A histidine with a lysine beside it, next to a patch of leucine, isoleucine and valine, is what sets this site apart: the ring can stack, hydrogen-bond or carry charge, while the surface around it is mostly greasy. The site belongs to DegU, a bacterial response regulator that controls transcription, and the binder was a 90-residue helical minibinder. Nothing here was tested at the bench; structures and effects alike came out of a prediction model.

Target, DegU: MNRIRVLIADDHQILAEGVRGLLEAEFEVIGVVADGRELVAAAKRLLPAVIVADVTMPLLNGIEAAVQLRDAGVTAKVVFLTMHRDVAYARRALDAGASGYVLKHSVTSELLTAIREALCGQTYISPIIAGELFQSYRDGDASSSGSPQRLTARQREVSPFL

Starting binder: SSDERLKELIRRIMRAMDDEDRAEIMRDIKEFIDELERALDGNEEFGFSRKEFGIILYNIALAIVYLEDEGNRELYRRLLRAYKELKRRR

Structure prediction before any mutation:
Amino acid sequence: MNRIRVLIADDHQILAEGVRGLLEAEFEVIGVVADGRELVAAAKRLLPAVIVADVTMPLLNGIEAAVQLRDAGVTAKVVFLTMHRDVAYARRALDAGASGYVLKHSVTSELLTAIREALCGQTYISPIIAGELFQSYRDGDASSSGSPQRLTARQREVSPFL
Amino acid sequence: SSDERLKELIRRIMRAMDDEDRAEIMRDIKEFIDELERALDGNEEFGFSRKEFGIILYNIALAIVYLEDEGNRELYRRLLRAYKELKRRR
């Protein structure tokens, strides 16, 4: 009767609808919003169990929205789905209390797992970012090491014939 | 056929993304959208399932967003219009 209720936040309609399509087999998508202000308002009103949000959104970015929700006492698990491989973004997301940081190009292989782990109290980070994050702690480097030149389309993730 | 051409263009886009060849990515995305629009205007049937199209269009939209320039907004609007037409046909 009561599937886990998920709120999606992304300002690109095709991307948001792709995420909805992935989630609806297992989860109830109770809303899709297009900016961080709408995310904060909808999460307070709808009280989702999980928020799947882009980091980069107009009006209020996803990390700032997560901070506002935490400060408002909203207990939804936040899983970020983002194009940003930058370790500094991942660190800020985790500092804001996020339970997941998943790359958009890994959505089909990683998003459902990230949500399930978040619900179990774990934190999921896309392996590519996790490796760079680990290297950052070893070097003591807080600067960004992610760059657009290292962004690649993984053939098995973009294959239309999974 | 349209299906074979679209599949070929998807493969070219993915290779261009791997090579980080922004000019090739842009060119191949334009060709993909041109072909998709032509096929839709001609009421052609596609061999792709709804799920397959969903994944394809998600990845093309992601590539457009990756390029991040003014011309890419127009490409995205064209893709979105095609996406809505594909949804309507179901």
């Amino acid at each position: 009767m009561n599937r886990i209720r998920v709120l999606i936040a992304d300002d690109h309609q095709i991307l948001a609808e792709g995420v909805r399509g992935l989630l609806e087999a297992e989860f109830e998508v109770i809303g899709v919003v297009a900016d961080g202000r709408e995310l904060v308002a909808a999460a307070k009103r709808l009280l989702p169990a999980v928020i799947v949000a882009d980091v980069t959104m107009p009006l209020l970015n996803g990390i700032e929205a997560a901070v506002q929700l935490r400060d408002a006492g909203v207990t939804a698990k936040v899983v970020f789905l983002t194009m940003h491989r930058d370790v500094a973004y991942a660190r800020r997301a985790l500092d804001a209390g996020a339970s997941g940081y998943v790359l958009k190009h890994s959505v089909t292989s990683e998003l459902l797992t990230a949500i399930r782990e978040a619900l179990c109290g774990q934190t999921y980070i896309s392996p590519i970012i996790a490796g760079e994050l680990f290297q950052s702690y070893r070097d003591g480097d807080a600067s960004s090491s992610g760059s657009p030149q290292r962004l690649t389309a993984r053939q098995r993730e973009v294959s239309p014939f999974l | 056929s349209s299906d074979e051409r679209l599949k070929e263009l998807i493969r070219r886009i993915m290779r261009a993304m791997d090579d980080e060849d922004r000019a090739e990515i842009m060119r191949d995305i334009k060709e993909f959208i041109d072909e998709l629009e032509r096929a839709l205007d001609g009421n052609e049937e596609f061999g792709f399932s709804r799920k397959e199209f969903g994944i394809i269009l998600y990845n093309i939209a992601l590539a457009i967003v990756y390029l991040e320039d003014e011309g890419n907004r127009e490409l995205y609007r064209r893709l979105l219009r095609a996406y809505k037409e594909l949804k309507r046909r179901r």

On the target, the histidine is H105 and the lysine K104. Their helix also carries V107 and T108. A second helix supplies I14, L15, G18, V19 and L22, and the loop residues H12, M83 and R85 lie at the edge. The starting binder met this surface with helices 3 and 4. From helix 3, Y58 rested on target L15 and V107 and hydrogen-bonded through its side chain to the backbone of K104, while L62 sat among L15, M83, K104 and H105. From helix 4, Y76, L79, L80 and Y83 all reached target I14. Edits were made one at a time to the parent sequence, meaning the best design so far, and an edit was kept only if the prediction improved.

The first mutant was Y66->E, on binder helix 3. With this edit, the binder was predicted to bind the target more tightly, so E66 entered the parent sequence. Both the old tyrosine and the new glutamate lay against target M83. The binder also resettled on the surface, with A61 leaving target L15 and Y76 giving up a hydrogen bond to the backbone of I14. These contacts don't account for the gain.

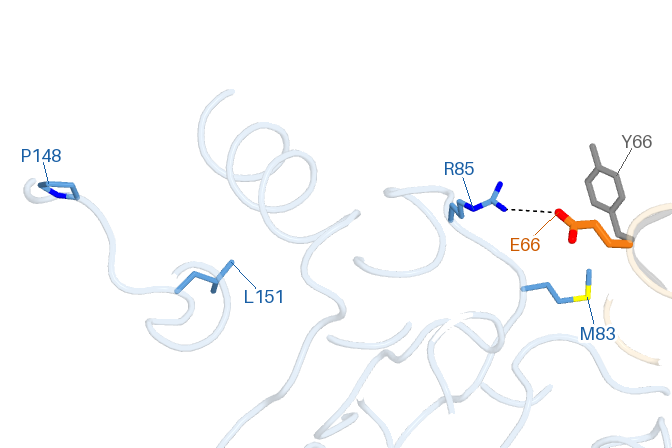
Y66->E near target M83, R85, P148 and L151, with the old side chain in gray, the new one in orange and the target's residues in blue. Dashes in these pictures mark polar contacts in a single prediction; the text follows the consensus of the predictions, so the two can differ.

L62->A shortened a side chain in the middle of helix 3. Taken alone, this variant may well have bound far less tightly than the parent sequence, by the model's estimate, and it was dropped. L62 had touched target L15, M83, K104 and H105; A62 only grazed L15 and M83. The likely reason is size: alanine is too small to fill the space leucine had occupied.

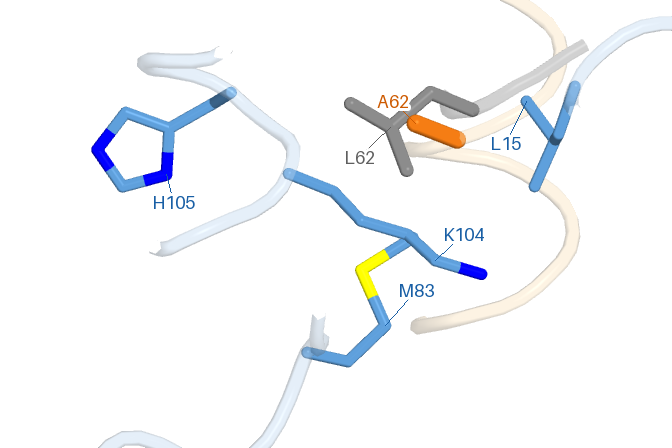
L62->A, with target L15, M83, K104 and H105.

L79->V trimmed a residue on helix 4. It was expected to weaken binding severely, and L79 stayed. The leucine had rested on target I14, whereas V79 held no lasting contact with the target, and the whole binder moved. Valine's shorter reach may be part of the cause.

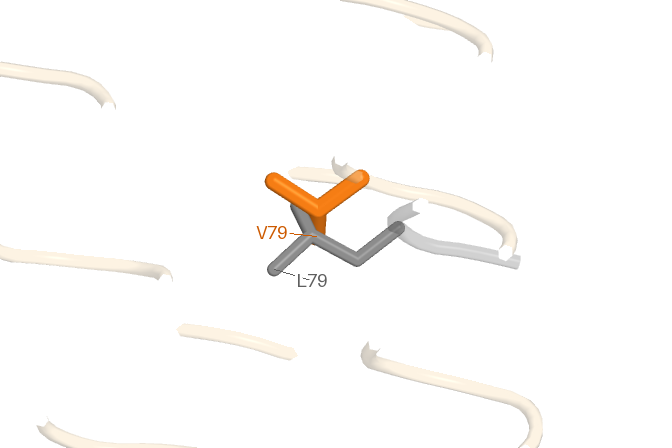
L79->V, with the old binder laid over the new pose and no target residue close enough to be drawn.

L79->Y put a large aromatic at the same position. The predicted grip of this mutant on the target loosened greatly, and the edit was discarded. Y79 also lost I14, and the binder moved again. L57 now met target G18, and Y58 met V19 and T108, but Y76 lost H12 and its hydrogen bond to the backbone of Q13, and L80 let go of Q13. Extra bulk was probably no better accommodated here than a shorter side chain.

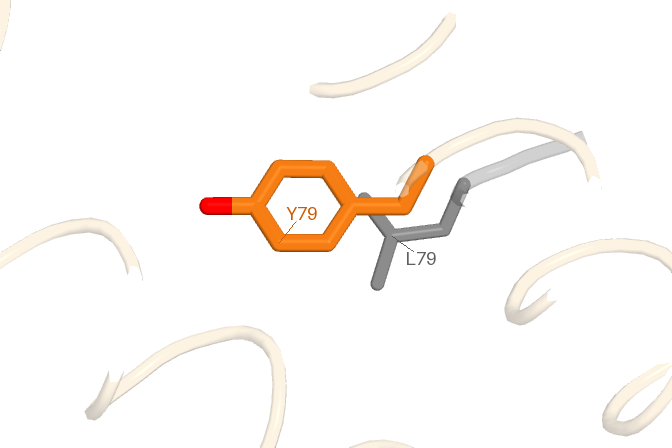
L79->Y, with the old binder laid over the new pose and no target residue within drawing distance.

A61->G removed a single methyl group from helix 3. After this edit, the binder was predicted to show a loss in affinity relative to the parent sequence, which kept its alanine. A61 had rested on target I14; G61 made only glancing contact with I14 and L15. Elsewhere, binder R50 formed a salt bridge with target E24 and Y58 reached V19 and K104, while V65 lost M83, Y76 lost H12 and Y83 lost I14. Glycine has no side chain to offer a greasy surface, which may explain the drop.

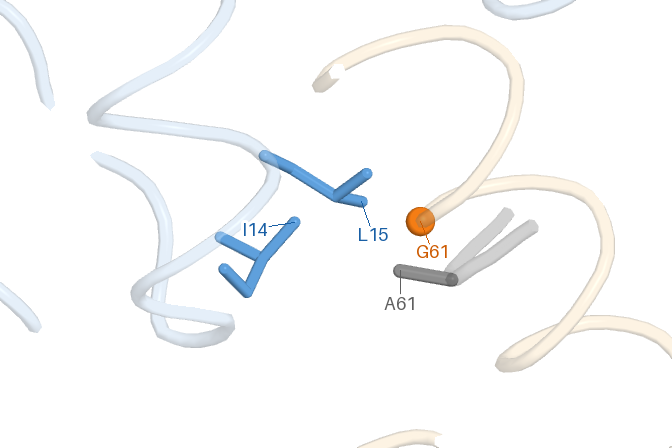
A61->G, with target I14 and L15.

Y83->F took one hydroxyl off helix 4. With this edit, the binder was predicted to bind about as tightly as before, and the parent sequence was left alone. Y83 had lain against target I14 and E17; F83 kept both and added Q13. The ring seems to be what matters here, as the hydroxyl had made no hydrogen bond to the target.

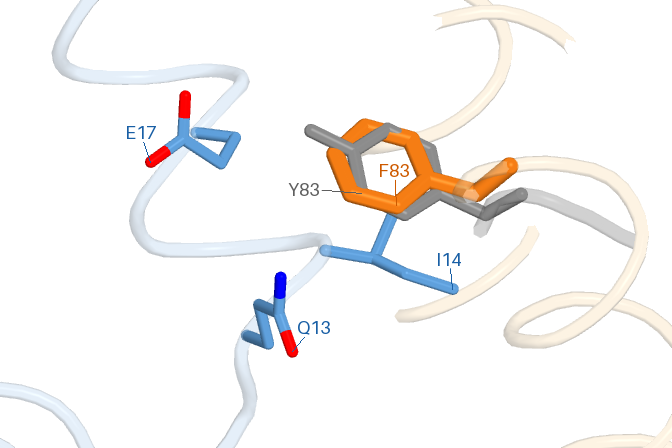
Y83->F, with target Q13, I14 and E17.

Y58->V replaced the helix 3 tyrosine that sat across the greasy patch. Taken alone, this variant may well have bound far less tightly than the parent sequence, according to the prediction, and Y58 was retained. The tyrosine had covered target L15, G18 and V107 and hydrogen-bonded to the backbone of K104. V58 still met G18 and V107 and picked up V19, but lost L15 and the hydrogen bond. L57, A61 and Y76 each gained a contact elsewhere, evidently without making up for it. Valine has no polar group in its side chain, so it could not replace that bond.

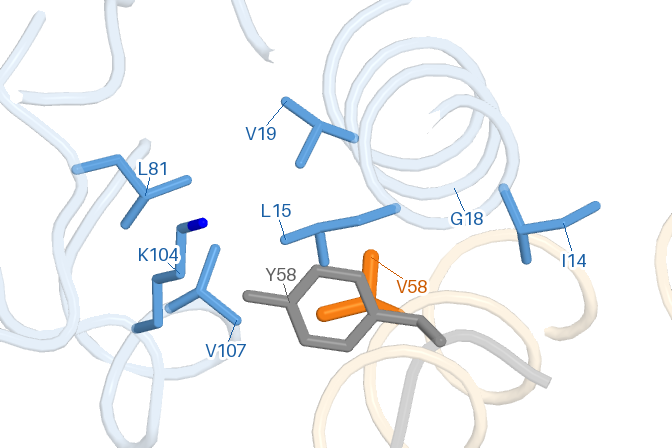
Y58->V, with target I14, L15, G18, V19, L81, K104 and V107.

L62->S returned to the leucine on helix 3 with a small polar residue. It was expected to weaken binding severely, and L62 stayed in place. S62 made only slight contact with target L15, M83 and K104, and none with H105. Serine is both shorter and more polar than leucine, a poor match for a spot lined by L15 and M83.

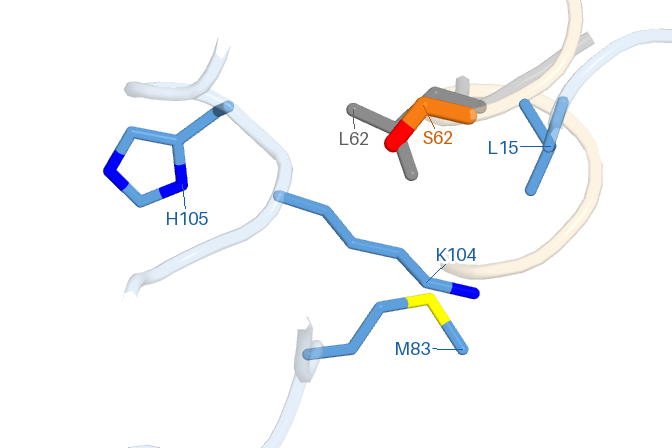
L62->S, with target L15, M83, K104 and H105.

L79->F brought an aromatic without a hydroxyl to helix 4. The predicted grip of this mutant loosened, though less drastically than with valine or tyrosine, and the edit was not kept. F79 lost target I14 and the binder moved. M17 reached T108 and R50 found E24, but V65 lost M83, and Y76 lost both H12 and its hydrogen bond to the backbone of Q13. As with tyrosine, the ring may have been too bulky for this position.

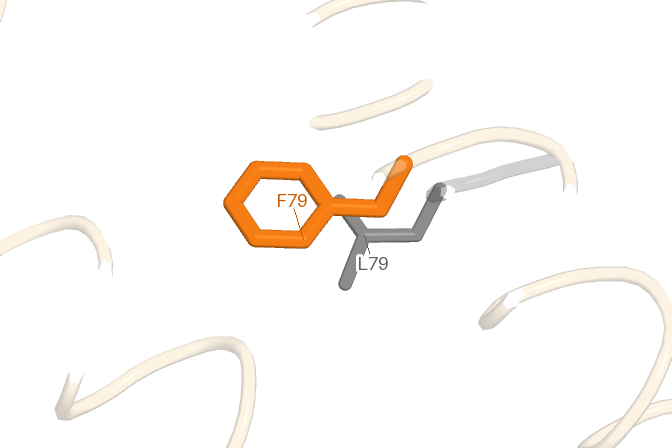
L79->F, with the old binder laid over the new pose and no target residue near enough to be drawn.

L62->M tried a flexible side chain, still greasy, in place of the leucine. After this edit, the binder was predicted to show a large loss in affinity relative to the parent sequence, so L62 remained. M62 kept target M83, K104 and H105 but lost L15, and the binder shifted. Methionine is similar in size and character, so the difference in shape may be what counted.

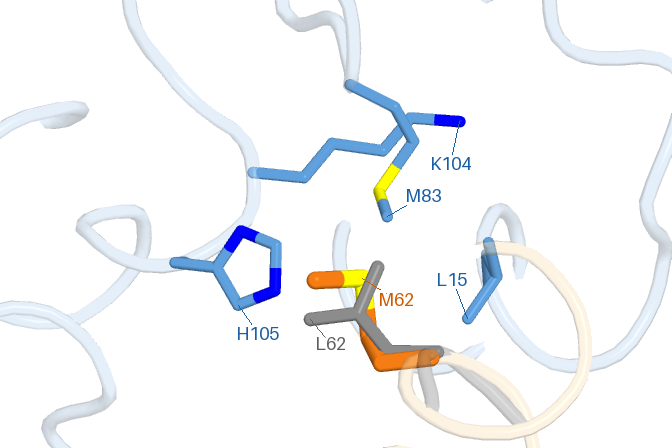
L62->M, with target L15, M83, K104 and H105 and the old binder laid over the new pose.

L57->I moved a branch point on helix 3 while keeping the same atoms. With this edit, the binder was predicted to bind less tightly, and L57 was kept. Yet I57 rested properly on target I14, which L57 had hardly reached, and Y76 gained a hydrogen bond to the backbone of I14. On contacts alone this should have helped, so the result is unexplained.

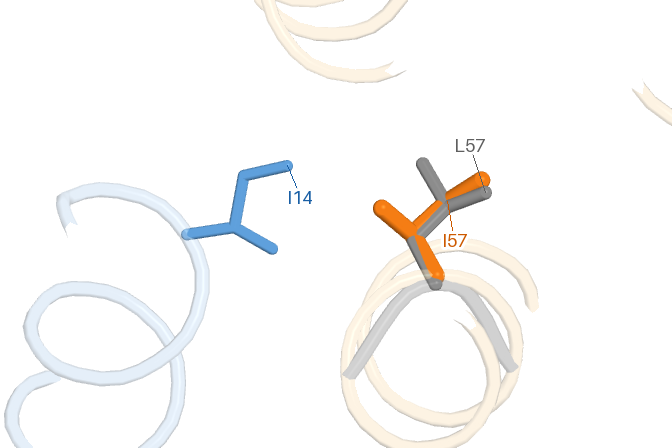
L57->I, with target I14 and the old binder laid over the new pose.

I55->L made a similar swap near the start of helix 3. Taken alone, this variant may well have bound about as tightly as the parent sequence, in the model's view, and it was not adopted. I55 had met target L22; L55 met T108 instead. One modest contact was exchanged for another.

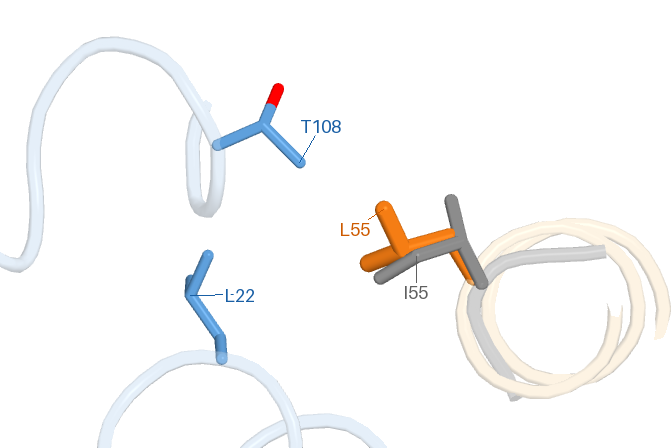
I55->L, with target L22 and T108.

E66->W went back to position 66 with a large aromatic. It was expected to improve binding, and W66 replaced E66 in the parent sequence. The new ring did little itself, only skimming target M83 where E66 had rested on it. The binder shifted, though, and its helix 1 came into play: M17 lay against H105, and D18 hydrogen-bonded to H105 and touched I128. In exchange, V65 lost M83, and Y76 lost H12 and its hydrogen bond to the backbone of Q13. The new contacts around H105 may account for the gain, more than anything W66 touched.

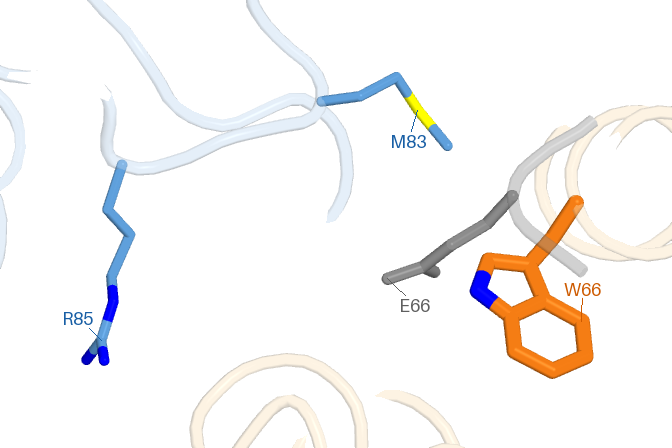
E66->W, with target M83 and R85.

L62->R placed a long, charged side chain at the helix 3 leucine. The predicted grip of this mutant loosened greatly, and L62 was retained. R62 kept only target H105, losing L15, M83 and K104. The binder moved, and M17, D18 and E20 lost their contacts with H105, I128 and R85, while K87 formed a salt bridge with E17. A charged group probably sits badly where leucine had met greasy residues.

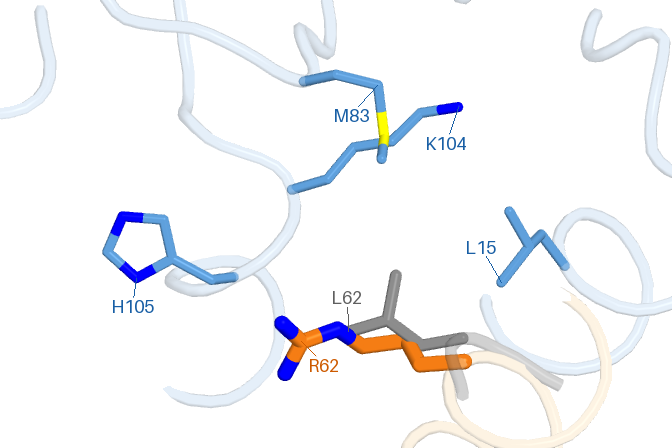
L62->R, with target L15, M83, K104 and H105.

I55->G stripped the side chain from position 55. After this edit, the binder was predicted to show near parity in affinity with the parent sequence, which was left unchanged. I55 had rested on target T108; G55 made only faint contact with L22 and T108. The side chain here seems to contribute little.

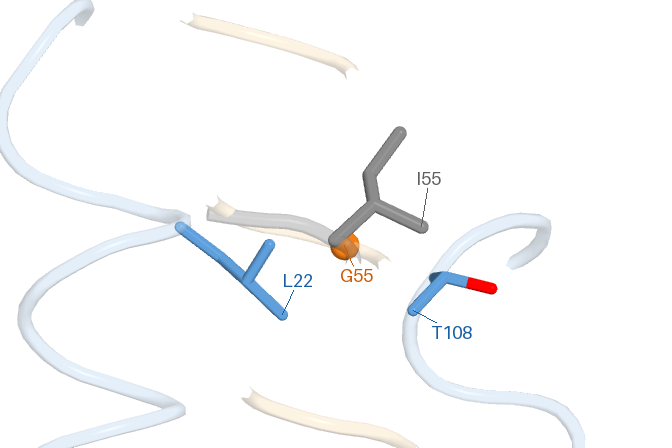
I55->G, with target L22 and T108.

M14->A shortened a residue on helix 1. With this edit, the binder was predicted to bind about as tightly as before, and M14 stayed. It had lain against target H105, which A14 scarcely reached. M17 and D18 also met H105 in the parent sequence, which may be why the loss cost so little.

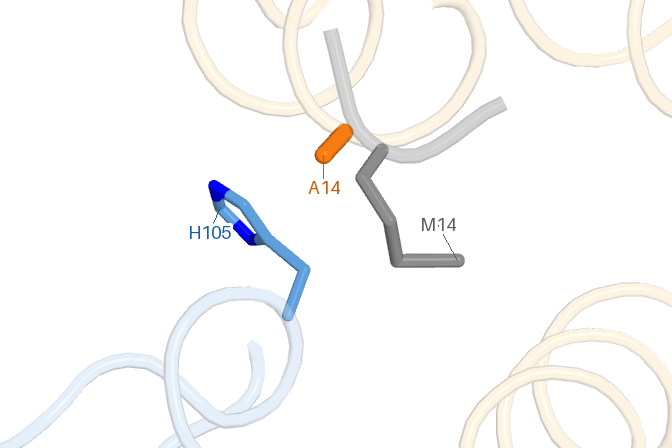
M14->A, with target H105.

E20->Y exchanged a charged loop residue for an aromatic one. Taken alone, this variant may well have bound about as tightly as the parent sequence, again by prediction, and E20 was kept. E20 had formed a salt bridge with target R85. Y20 lay against H84 and R85 and hydrogen-bonded to the backbone of R85, while K7 and E52 reached F161 and D18 formed a salt bridge with R156. One polar link to R85 seems to have stood in for another.

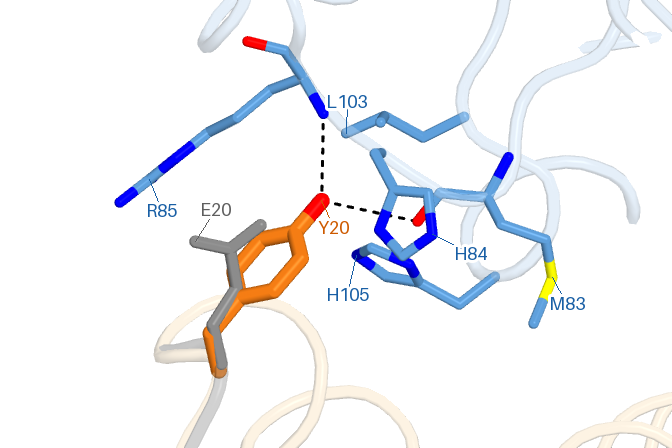
E20->Y, with target M83, H84, R85, L103 and H105.

The best design was therefore the starting binder with one net change, tryptophan in place of tyrosine at position 66. It was predicted to bind far more tightly than the start.

Best binder: SSDERLKELIRRIMRAMDDEDRAEIMRDIKEFIDELERALDGNEEFGFSRKEFGIILYNIALAIVWLEDEGNRELYRRLLRAYKELKRRR

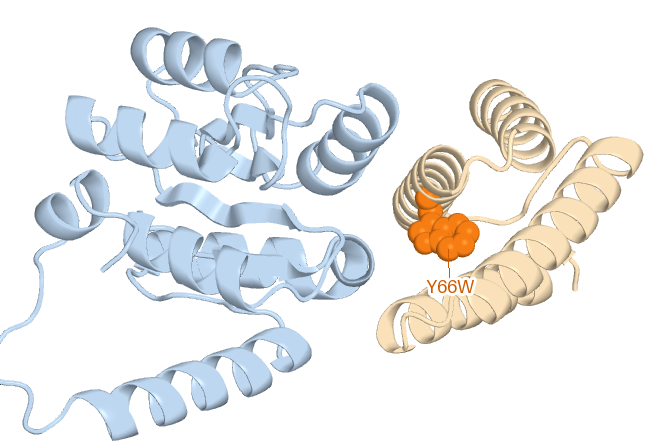
The whole final complex, with the target in pale blue, the binder in pale orange and the side chain that differs from the start as orange spheres.

What this target wants, as far as the predictions favor anything, is a greasy helix set against I14, L15 and V107, with neighbors that can deal with K104 and H105. Binder position 62 was the most demanding: leucine was favored, and smaller, polar, charged and even methionine replacements all fell far behind. Position 58 favored tyrosine, whose ring covered the patch while its hydroxyl bonded to the backbone of K104; only valine was tried against it. Position 61 favored alanine over glycine. Position 79 favored leucine over valine, tyrosine and phenylalanine, though those comparisons predate W66, and L79 is not among the main contacts of the final model. Position 57 favored leucine over isoleucine, for no visible reason.

Other positions were forgiving. Position 83 took either tyrosine or phenylalanine, position 55 tolerated leucine or glycine, position 14 accepted alanine, and position 20 could answer R85 with a charge or a tyrosine. Position 66 favored tryptophan over glutamate and glutamate over tyrosine, perhaps through how the whole binder sat, since its own contacts were slight. The predictions advise against cutting down or charging the leucine at 62, against giving up the tyrosine at 58, and against judging an edit by its contact count alone.